The target is malate dehydrogenase from candidate phyla bacteria, possibly just one domain of it.

Target sequence: MAESAILVSHTRLHEFIVTALVAMKMSRPIAEVTAGLMVRTDLRGVDSHGIGMLPRYHELWQAGYIRMDAEPSVVRDEVATGLFDGQKGLGHYVSTRAMQACIEKARTYGLGMVAVRNSGHYGAAANYSMMALEHDMIGLSMTNSPYVAMVPTFGRKAMLSTNPISFAAPAGRHAPFVLDMATTTVAIGKLSVASRWNKPIPSGWALDDSGTPTTDPFVALKHRLVTPLGGTRDLGSHKGYGLGMMVDILSGVMSGAVYGDLFNRSDRQERRVQDVGHCFAAIDPVRFRPLAEFKHDMDDMFDALKGLTHGRRSNADLDRRRARGGDRADATPGRHSAGAGTRRSVQRDGARPGDPRDRIGKSFQS

Starting minibinder sequence: MRRKVYRYGDLIVAIVNRKTEEVVREVREKYGDVFVVIEVKDKPYDEFTEQLDEEAKKERLRLIEER

A model of the two together, with the target as the first chain:
Amino acid sequence: MAESAILVSHTRLHEFIVTALVAMKMSRPIAEVTAGLMVRTDLRGVDSHGIGMLPRYHELWQAGYIRMDAEPSVVRDEVATGLFDGQKGLGHYVSTRAMQACIEKARTYGLGMVAVRNSGHYGAAANYSMMALEHDMIGLSMTNSPYVAMVPTFGRKAMLSTNPISFAAPAGRHAPFVLDMATTTVAIGKLSVASRWNKPIPSGWALDDSGTPTTDPFVALKHRLVTPLGGTRDLGSHKGYGLGMMVDILSGVMSGAVYGDLFNRSDRQERRVQDVGHCFAAIDPVRFRPLAEFKHDMDDMFDALKGLTHGRRSNADLDRRRARGGDRADATPGRHSAGAGTRRSVQRDGARPGDPRDRIGKSFQS
Amino acid sequence: MRRKVYRYGDLIVAIVNRKTEEVVREVREKYGDVFVVIEVKDKPYDEFTEQLDEEAKKERLRLIEER
Repeated sequence: MAESAILVSHTRLHEFIVTALVAMKMSRPIAEVTAGLMVRTDLRGVDSHGIGMLPRYHELWQAGYIRMDAEPSVVRDEVATGLFDGQKGLGHYVSTRAMQACIEKARTYGLGMVAVRNSGHYGAAANYSMMALEHDMIGLSMTNSPYVAMVPTFGRKAMLSTNPISFAAPAGRHAPFVLDMATTTVAIGKLSVASRWNKPIPSGWALDDSGTPTTDPFVALKHRLVTPLGGTRDLGSHKGYGLGMMVDILSGVMSGAVYGDLFNRSDRQERRVQDVGHCFAAIDPVRFRPLAEFKHDMDDMFDALKGLTHGRRSNADLDRRRARGGDRADATPGRHSAGAGTRRSVQRDGARPGDPRDRIGKSFQS
Repeated sequence: MRRKVYRYGDLIVAIVNRKTEEVVREVREKYGDVFVVIEVKDKPYDEFTEQLDEEAKKERLRLIEER
């Protein structure tokens, strides 16, 4: 397949997704950002958080959980921190704007952190952490969900969602480092695949309703009870549980969004309110040391890791693990559409950094 | 098993109620390499495809197979 044919197919896919989202009452500027992130996710080959989510978003919209015509707003705009409100919309656009704000704050103050409340599913977490790489910054992205699946170590009830963490850091000669991970041992989608193929799952992925590990994919999918990363206490699942808690605190408690099992034990289901929380951060390495030195040491660390001698593993295997999820998704051939929105960043008026009143209550402009 | 296939320019969009390797292979063999297959569970299938059918009346989205 020629490079121009690949570019045309990605353009058509983007246009199709925009058409579908606009049909669901999303404004075209917001739909173009949302579609761009969904296409980028599919191009990275990481889980089906791209176009495969359209039917689920349609279902949520029809059920009243998602306001597709939402216009997100700024609740607080402090010196290095902020709080945004998704206005019951999908998470893609408000998260893009939140991460843009983190980057701007990091440029000015060395770091920035923005929490988001009243949001919906935002696709792949790496979409937002990777935005910082375009500015030679470290990016961080986290989200929770009202739909619990993770069972605390020693428990038998799900109390947290998959609560992913994404972290991205620039390098020099090497590809950037990108982490994109759930804090559960397994994603629910892998249970669905195992069930569809009638294949046993590894012990330590999931539990039955008594809290006992199961290898039966039908039992696992029926109950949707997954372990914290690590699987069992002996293999460190309490550490995965701790990471899941950290995500819930930073994404949910920090923002005033949903947390833990609150969706199940409140009137949120009756009111059709998901209230997904997110947390984003950007860190500017030049505020710690010269960028060239940072990048040199990143490259040196990667070189050393690739140079390790070990049993049957190759240096390519180590490189693949380091680069997982970080295959330059924005390296799509031809023009990169994702950058168009960043050129329209909000102008900063008010003359003085750190006056939060200049930003309170403003909605985003596309 | 249910399937609706649309054309959007050179892109083929296949909506199915069960995504299998066989379905992906059939779509590739019949329509070529520029396609996506989207799975929609039985219950929401009609509501989602009706939305696409309405867009087909107004846009460059064209229904080309229904099963």

All structures and binding effects described here are computed predictions, and none has been measured.

Step 1, Y8W+F48V, is predicted to weaken binding greatly. In the starting design, binder Y8 lies against target R12, E15 and F16 and hydrogen bonds to T19, while binder F48 rests on target L54, P55 and H58. The variant cannot be placed reliably on the target. Tryptophan may be too bulky or valine too small, but the two effects cannot be separated. The starting design stays.

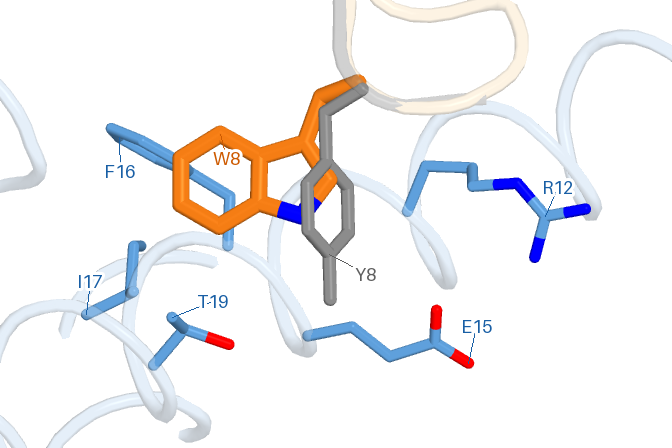
Y8W, overlaid on the earlier pose near target R12, E15, F16 and T19, with the old side chain gray, the new one orange and target residues blue. Dashes in these pictures mark polar contacts in a single prediction; some don't hold up in repeat predictions, and the text doesn't count them.

Step 2, D10E, is far inferior by the score and is dropped. In a binder loop, D10 forms a salt bridge with target R12. The longer glutamate keeps that bridge and also reaches target V8, while binder E55 gains a contact with target T19. These contacts do not explain the loss.

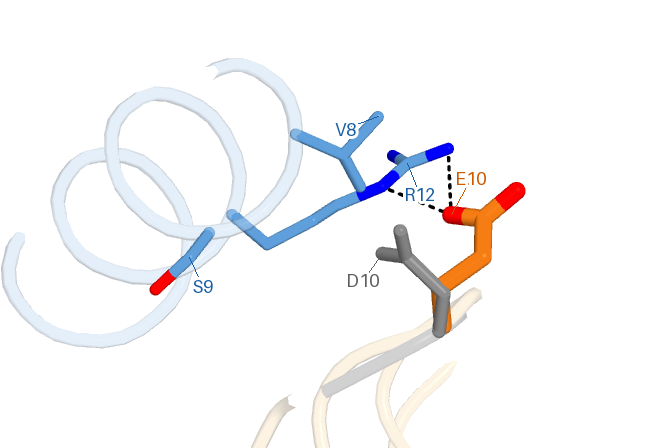
D10E beside target V8, S9 and R12.

In step 3, Y8F+P44R is predicted to strengthen binding. On the binder's first strand, F8 still meets target R12, E15 and F16, although it lacks the hydroxyl that bonded to T19. In the binder's second helix, P44 has no lasting target contact, whereas arginine reaches target E59. A positive charge beside that acid plausibly helps, though neither mutation is tested alone. Both are carried forward.

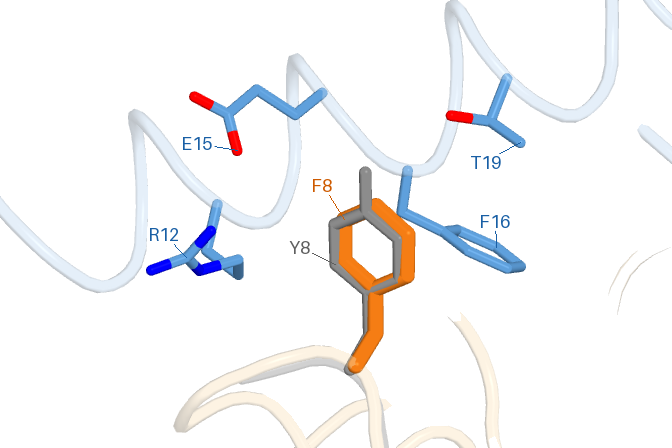
Y8F with target R12, E15, F16 and T19.

Step 4 makes V34D, which leaves predicted binding about level with the best design so far. Valine and aspartate both only graze target S9, suggesting that this binder loop position is peripheral enough to accept a charge. V34 is retained.

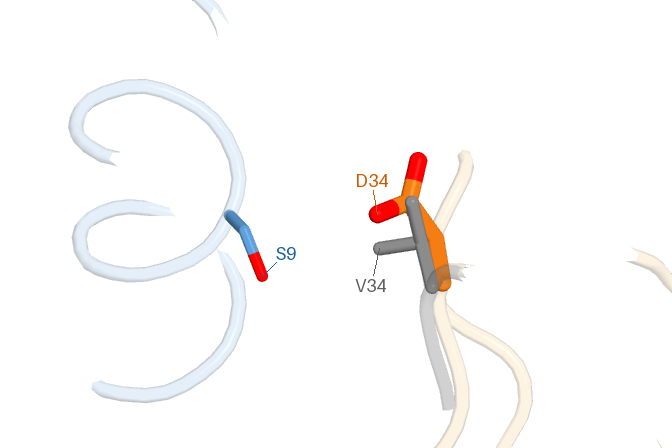
V34D next to target S9.

With L11I+Q51N, step 5 is far inferior by the score. On the binder's second strand, L11 sits against target R12 and L13, and isoleucine keeps both while adding S9. In the second helix, binder Q51 hydrogen bonds to target H58 and the backbone of A23; the shorter asparagine still touches H58 but keeps only the backbone bond. Isoleucine's branching near the backbone may fit poorly, though the loss cannot be assigned to either mutation. Neither is kept.

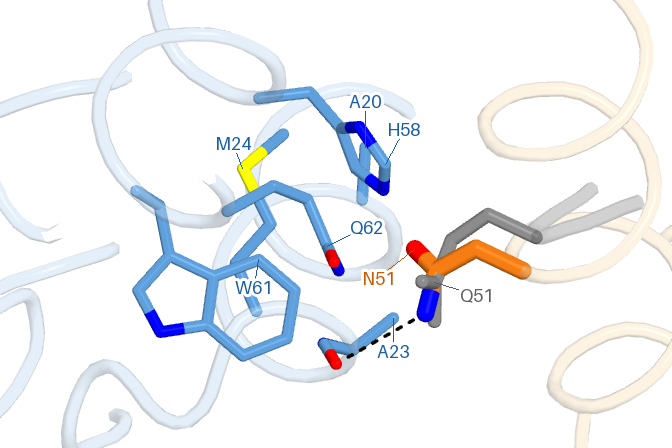
Q51N among target A20, A23, M24 and H58.

Step 6, F8M, makes little difference by the score. Methionine covers the same target residues as phenylalanine, R12, E15 and F16, but the binder shifts. Its D10, I38 and Q51 gain contacts with target V8, F16 and W61, respectively. In exchange, it loses the salt bridge to target R12, the backbone bond to target A23 and the contact between its V36 and target I51. The changes may offset one another, and F8 stays.

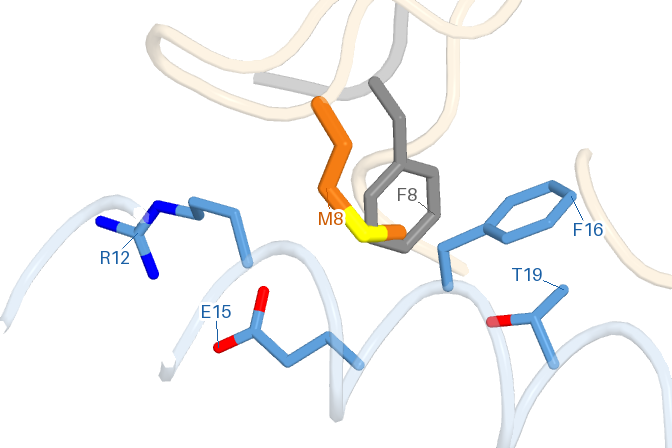
F8M against target R12, E15, F16 and T19.

Step 7 introduces R18Q+F48R and is predicted to weaken binding sharply. Binder R18, in a loop, only brushes target R196, whereas binder F48 lies on the largely nonpolar patch of target L54, P55 and H58. The variant's placement is too uncertain to read new contacts. Putting a charge where the aromatic ring sits is the likelier cause, although R18Q may contribute. Both are discarded.

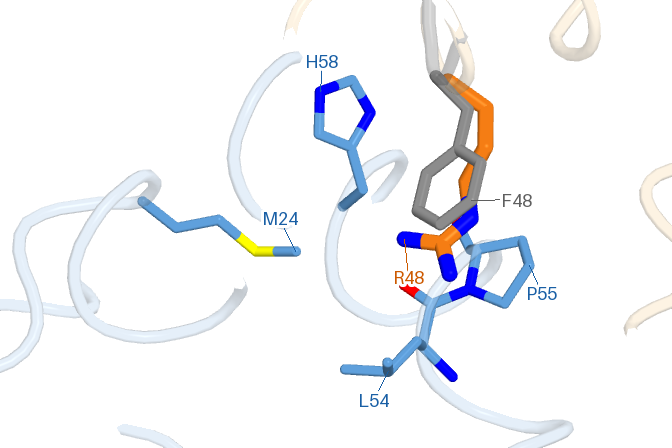
F48R, overlaid on the earlier pose, with target M24, L54, P55 and H58.

In step 8, R60K leaves predicted binding essentially unchanged. Binder loop residue R60 forms a salt bridge with target E15 but also sits near the positive charge of target R12. Lysine makes no persistent contact, so an attraction and a repulsion may disappear together. The design keeps R60.

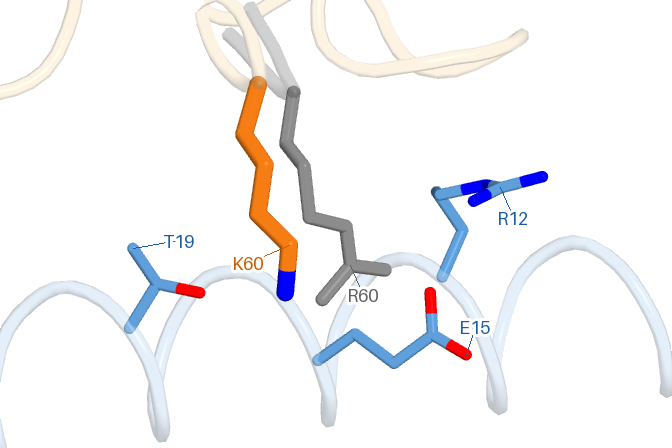
R60K near target R12, E15 and T19.

Step 9, D10S, is inferior by the score and is set aside. Serine cannot form aspartate's salt bridge and hardly reaches target R12. Binder F8 also loses R12, and binder E39 loses its bridge to target R196, although binder V36 gains target L13. The lost charge pairs may contribute, but charge alone cannot explain the preference for aspartate, since D10E keeps the bridge and is far inferior.

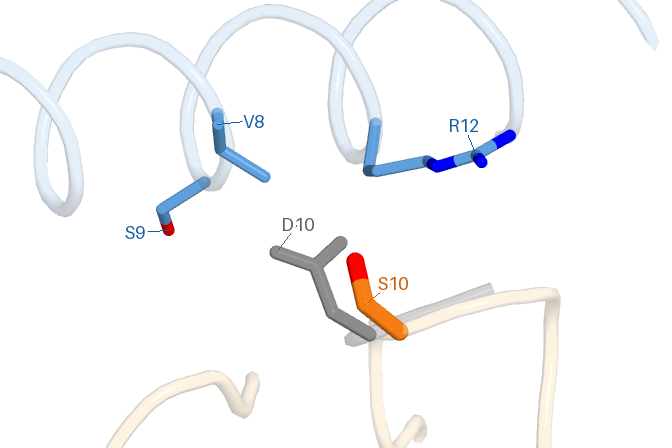
D10S with target V8, S9 and R12.

For step 10, Q51G+E55A comes out about even with the best design so far. Binder Q51 gives up its hydrogen bonds to target A23 and H58, and binder E55 its contacts with target T19 and A23. Neither small replacement stays in touch with the target. These polar helix residues may add little overall, perhaps because water serves as an equally good partner. The pair is not adopted.

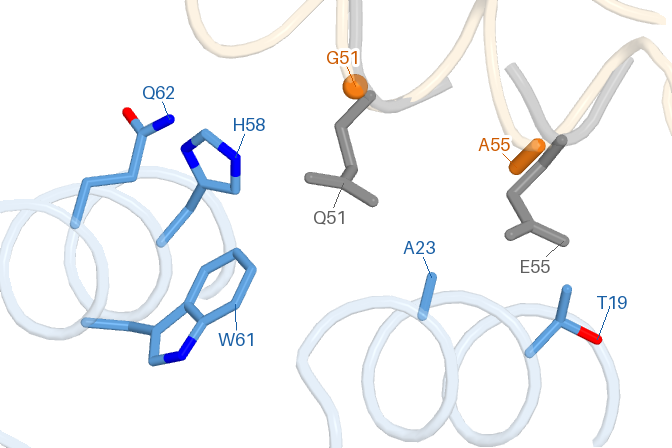
Q51G+E55A facing target T19, A23, H58, W61 and Q62.

Step 11, R44E, is predicted to weaken binding substantially. Both side chains lie against target E59, but glutamate puts a negative charge beside another negative charge. Repulsion is the likely reason, consistent with the gain when arginine arrives alongside F8 in step 3. R44 remains.

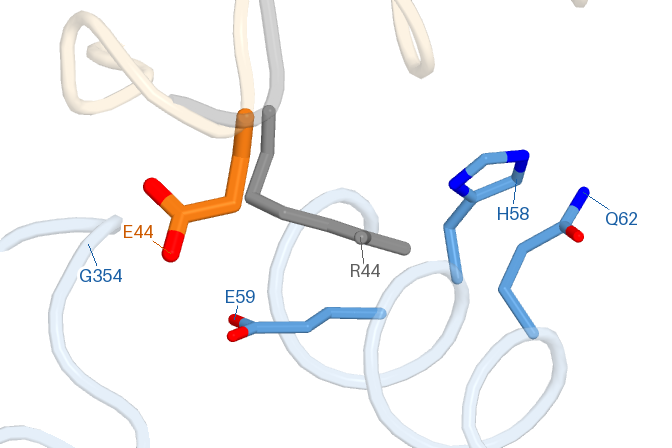
R44E beside target H58, E59 and Q62.

Step 12 combines F8G+E39M and is far inferior by the score. Glycine removes the ring that meets target R12, E15 and F16, and methionine removes the charge on the binder's third strand that pairs with target R196. No dependable binding arrangement emerges. Either loss could matter, and glycine may also loosen the binder's first strand. Neither mutation is carried forward.

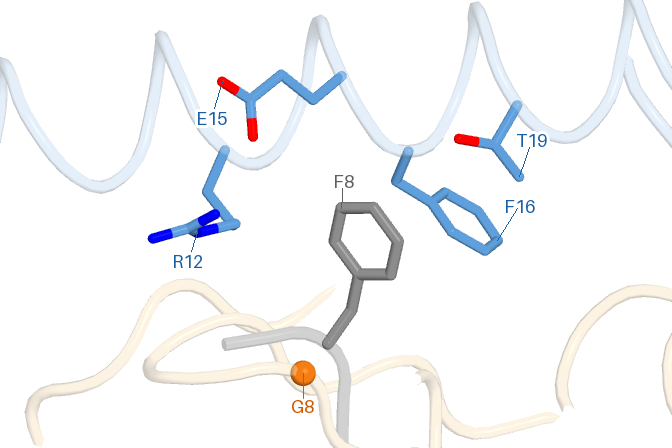
F8G, overlaid on the earlier pose, near target R12, E15, F16 and T19.

L11Q, in step 13, is predicted to weaken binding by a wide margin. Leucine contacts both target R12 and L13, while glutamine holds only L13. New contacts from binder V36 to target L13 and from binder E59 to target T19 do not compensate. A polar amide probably suits this nonpolar spot poorly. With step 5, this hints that leucine's shape matters too, and L11 stays.

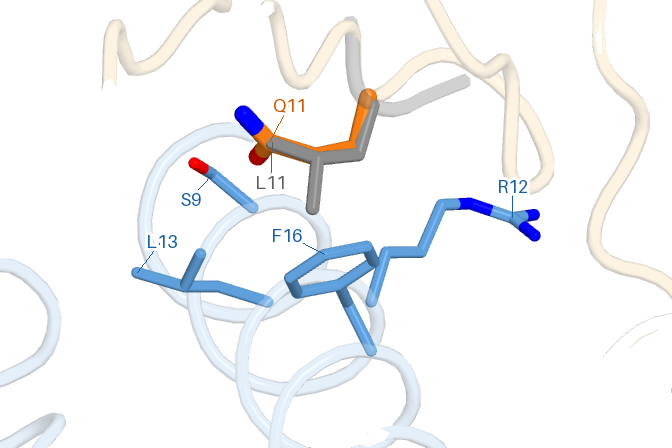
L11Q among target S9, R12, L13 and F16.

Step 14, F8E+E21D, is roughly neutral by the score. Binder E8 keeps target R12 and E15 but loses F16, and its charge now lies near that of E15. In the binder's first helix, either acid at position 21 only skims target W197. The binder shifts, gaining the same contacts with target V8, F16 and W61 as in step 6, while losing its bridges to target R12 and R196 and its contact with target E59. The contacts do not readily explain why this costs so little. The best design so far is unchanged.

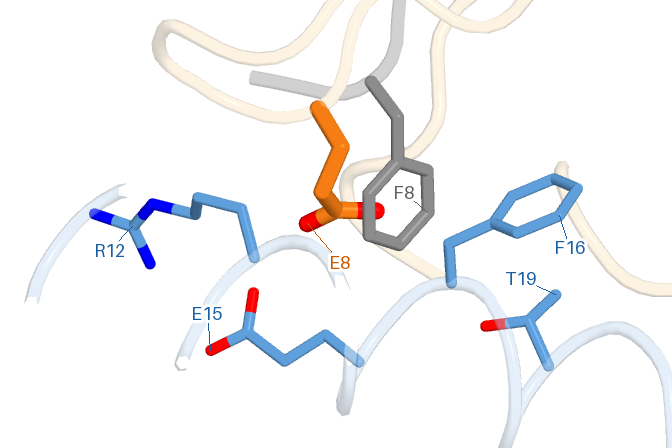
F8E with target R12, E15, F16 and T19.

Step 15, Q51F, is predicted to strengthen binding. Phenylalanine gives up glutamine's hydrogen bonds to target A23 and H58, but still lies against both and extends to A20 and M24. Covering this mostly hydrophobic patch appears to be worth more than bonding to its edge, which fits the negligible cost of removing glutamine in step 10. The mutation is kept.

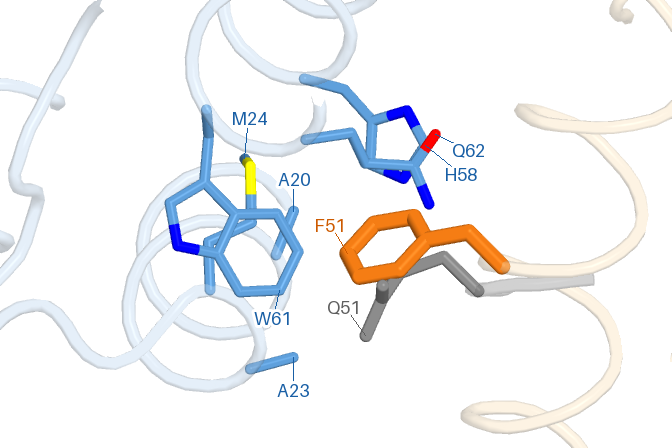
Q51F among target A20, A23, M24 and H58.

The best design overall carries Y8F+P44R+Q51F. It is far superior to the starting design by the score, and its interface is predicted with confidence.

Final sequence: MRRKVYRFGDLIVAIVNRKTEEVVREVREKYGDVFVVIEVKDKRYDEFTEFLDEEAKKERLRLIEER

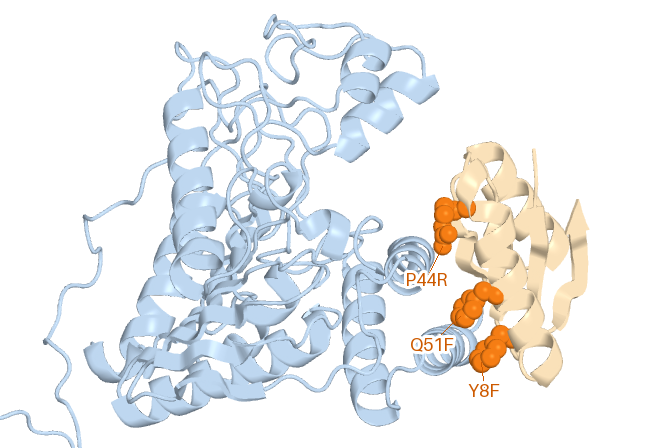
The final complex, with the target pale blue, the binder pale orange and the side chains of Y8F+P44R+Q51F as orange spheres.

The predictions favor a binder that lays nonpolar side chains across the target's helices. In the binder's second helix, that means phenylalanine at 51 over target A20, A23, M24 and H58, and probably at 48 over target L54, P55 and H58, although F48 is only changed in pairs. On the strands, leucine is favored at binder position 11, against target R12 and L13. Binder position 8 is more forgiving: methionine does about as well as phenylalanine, as does glutamate when paired with E21D.

Among charged residues, the predictions favor arginine at binder position 44 opposite target E59, and specifically aspartate at binder position 10 opposite target R12. Binder positions 21, 34, 55 and 60 appear tolerant of the substitutions tried. The clearest things to avoid are an acid at 44, glutamine at 11, and glutamate or serine at 10. On the weaker evidence of paired mutations, the predictions also disfavor tryptophan or glycine at 8, isoleucine at 11, and a small or charged side chain at 48.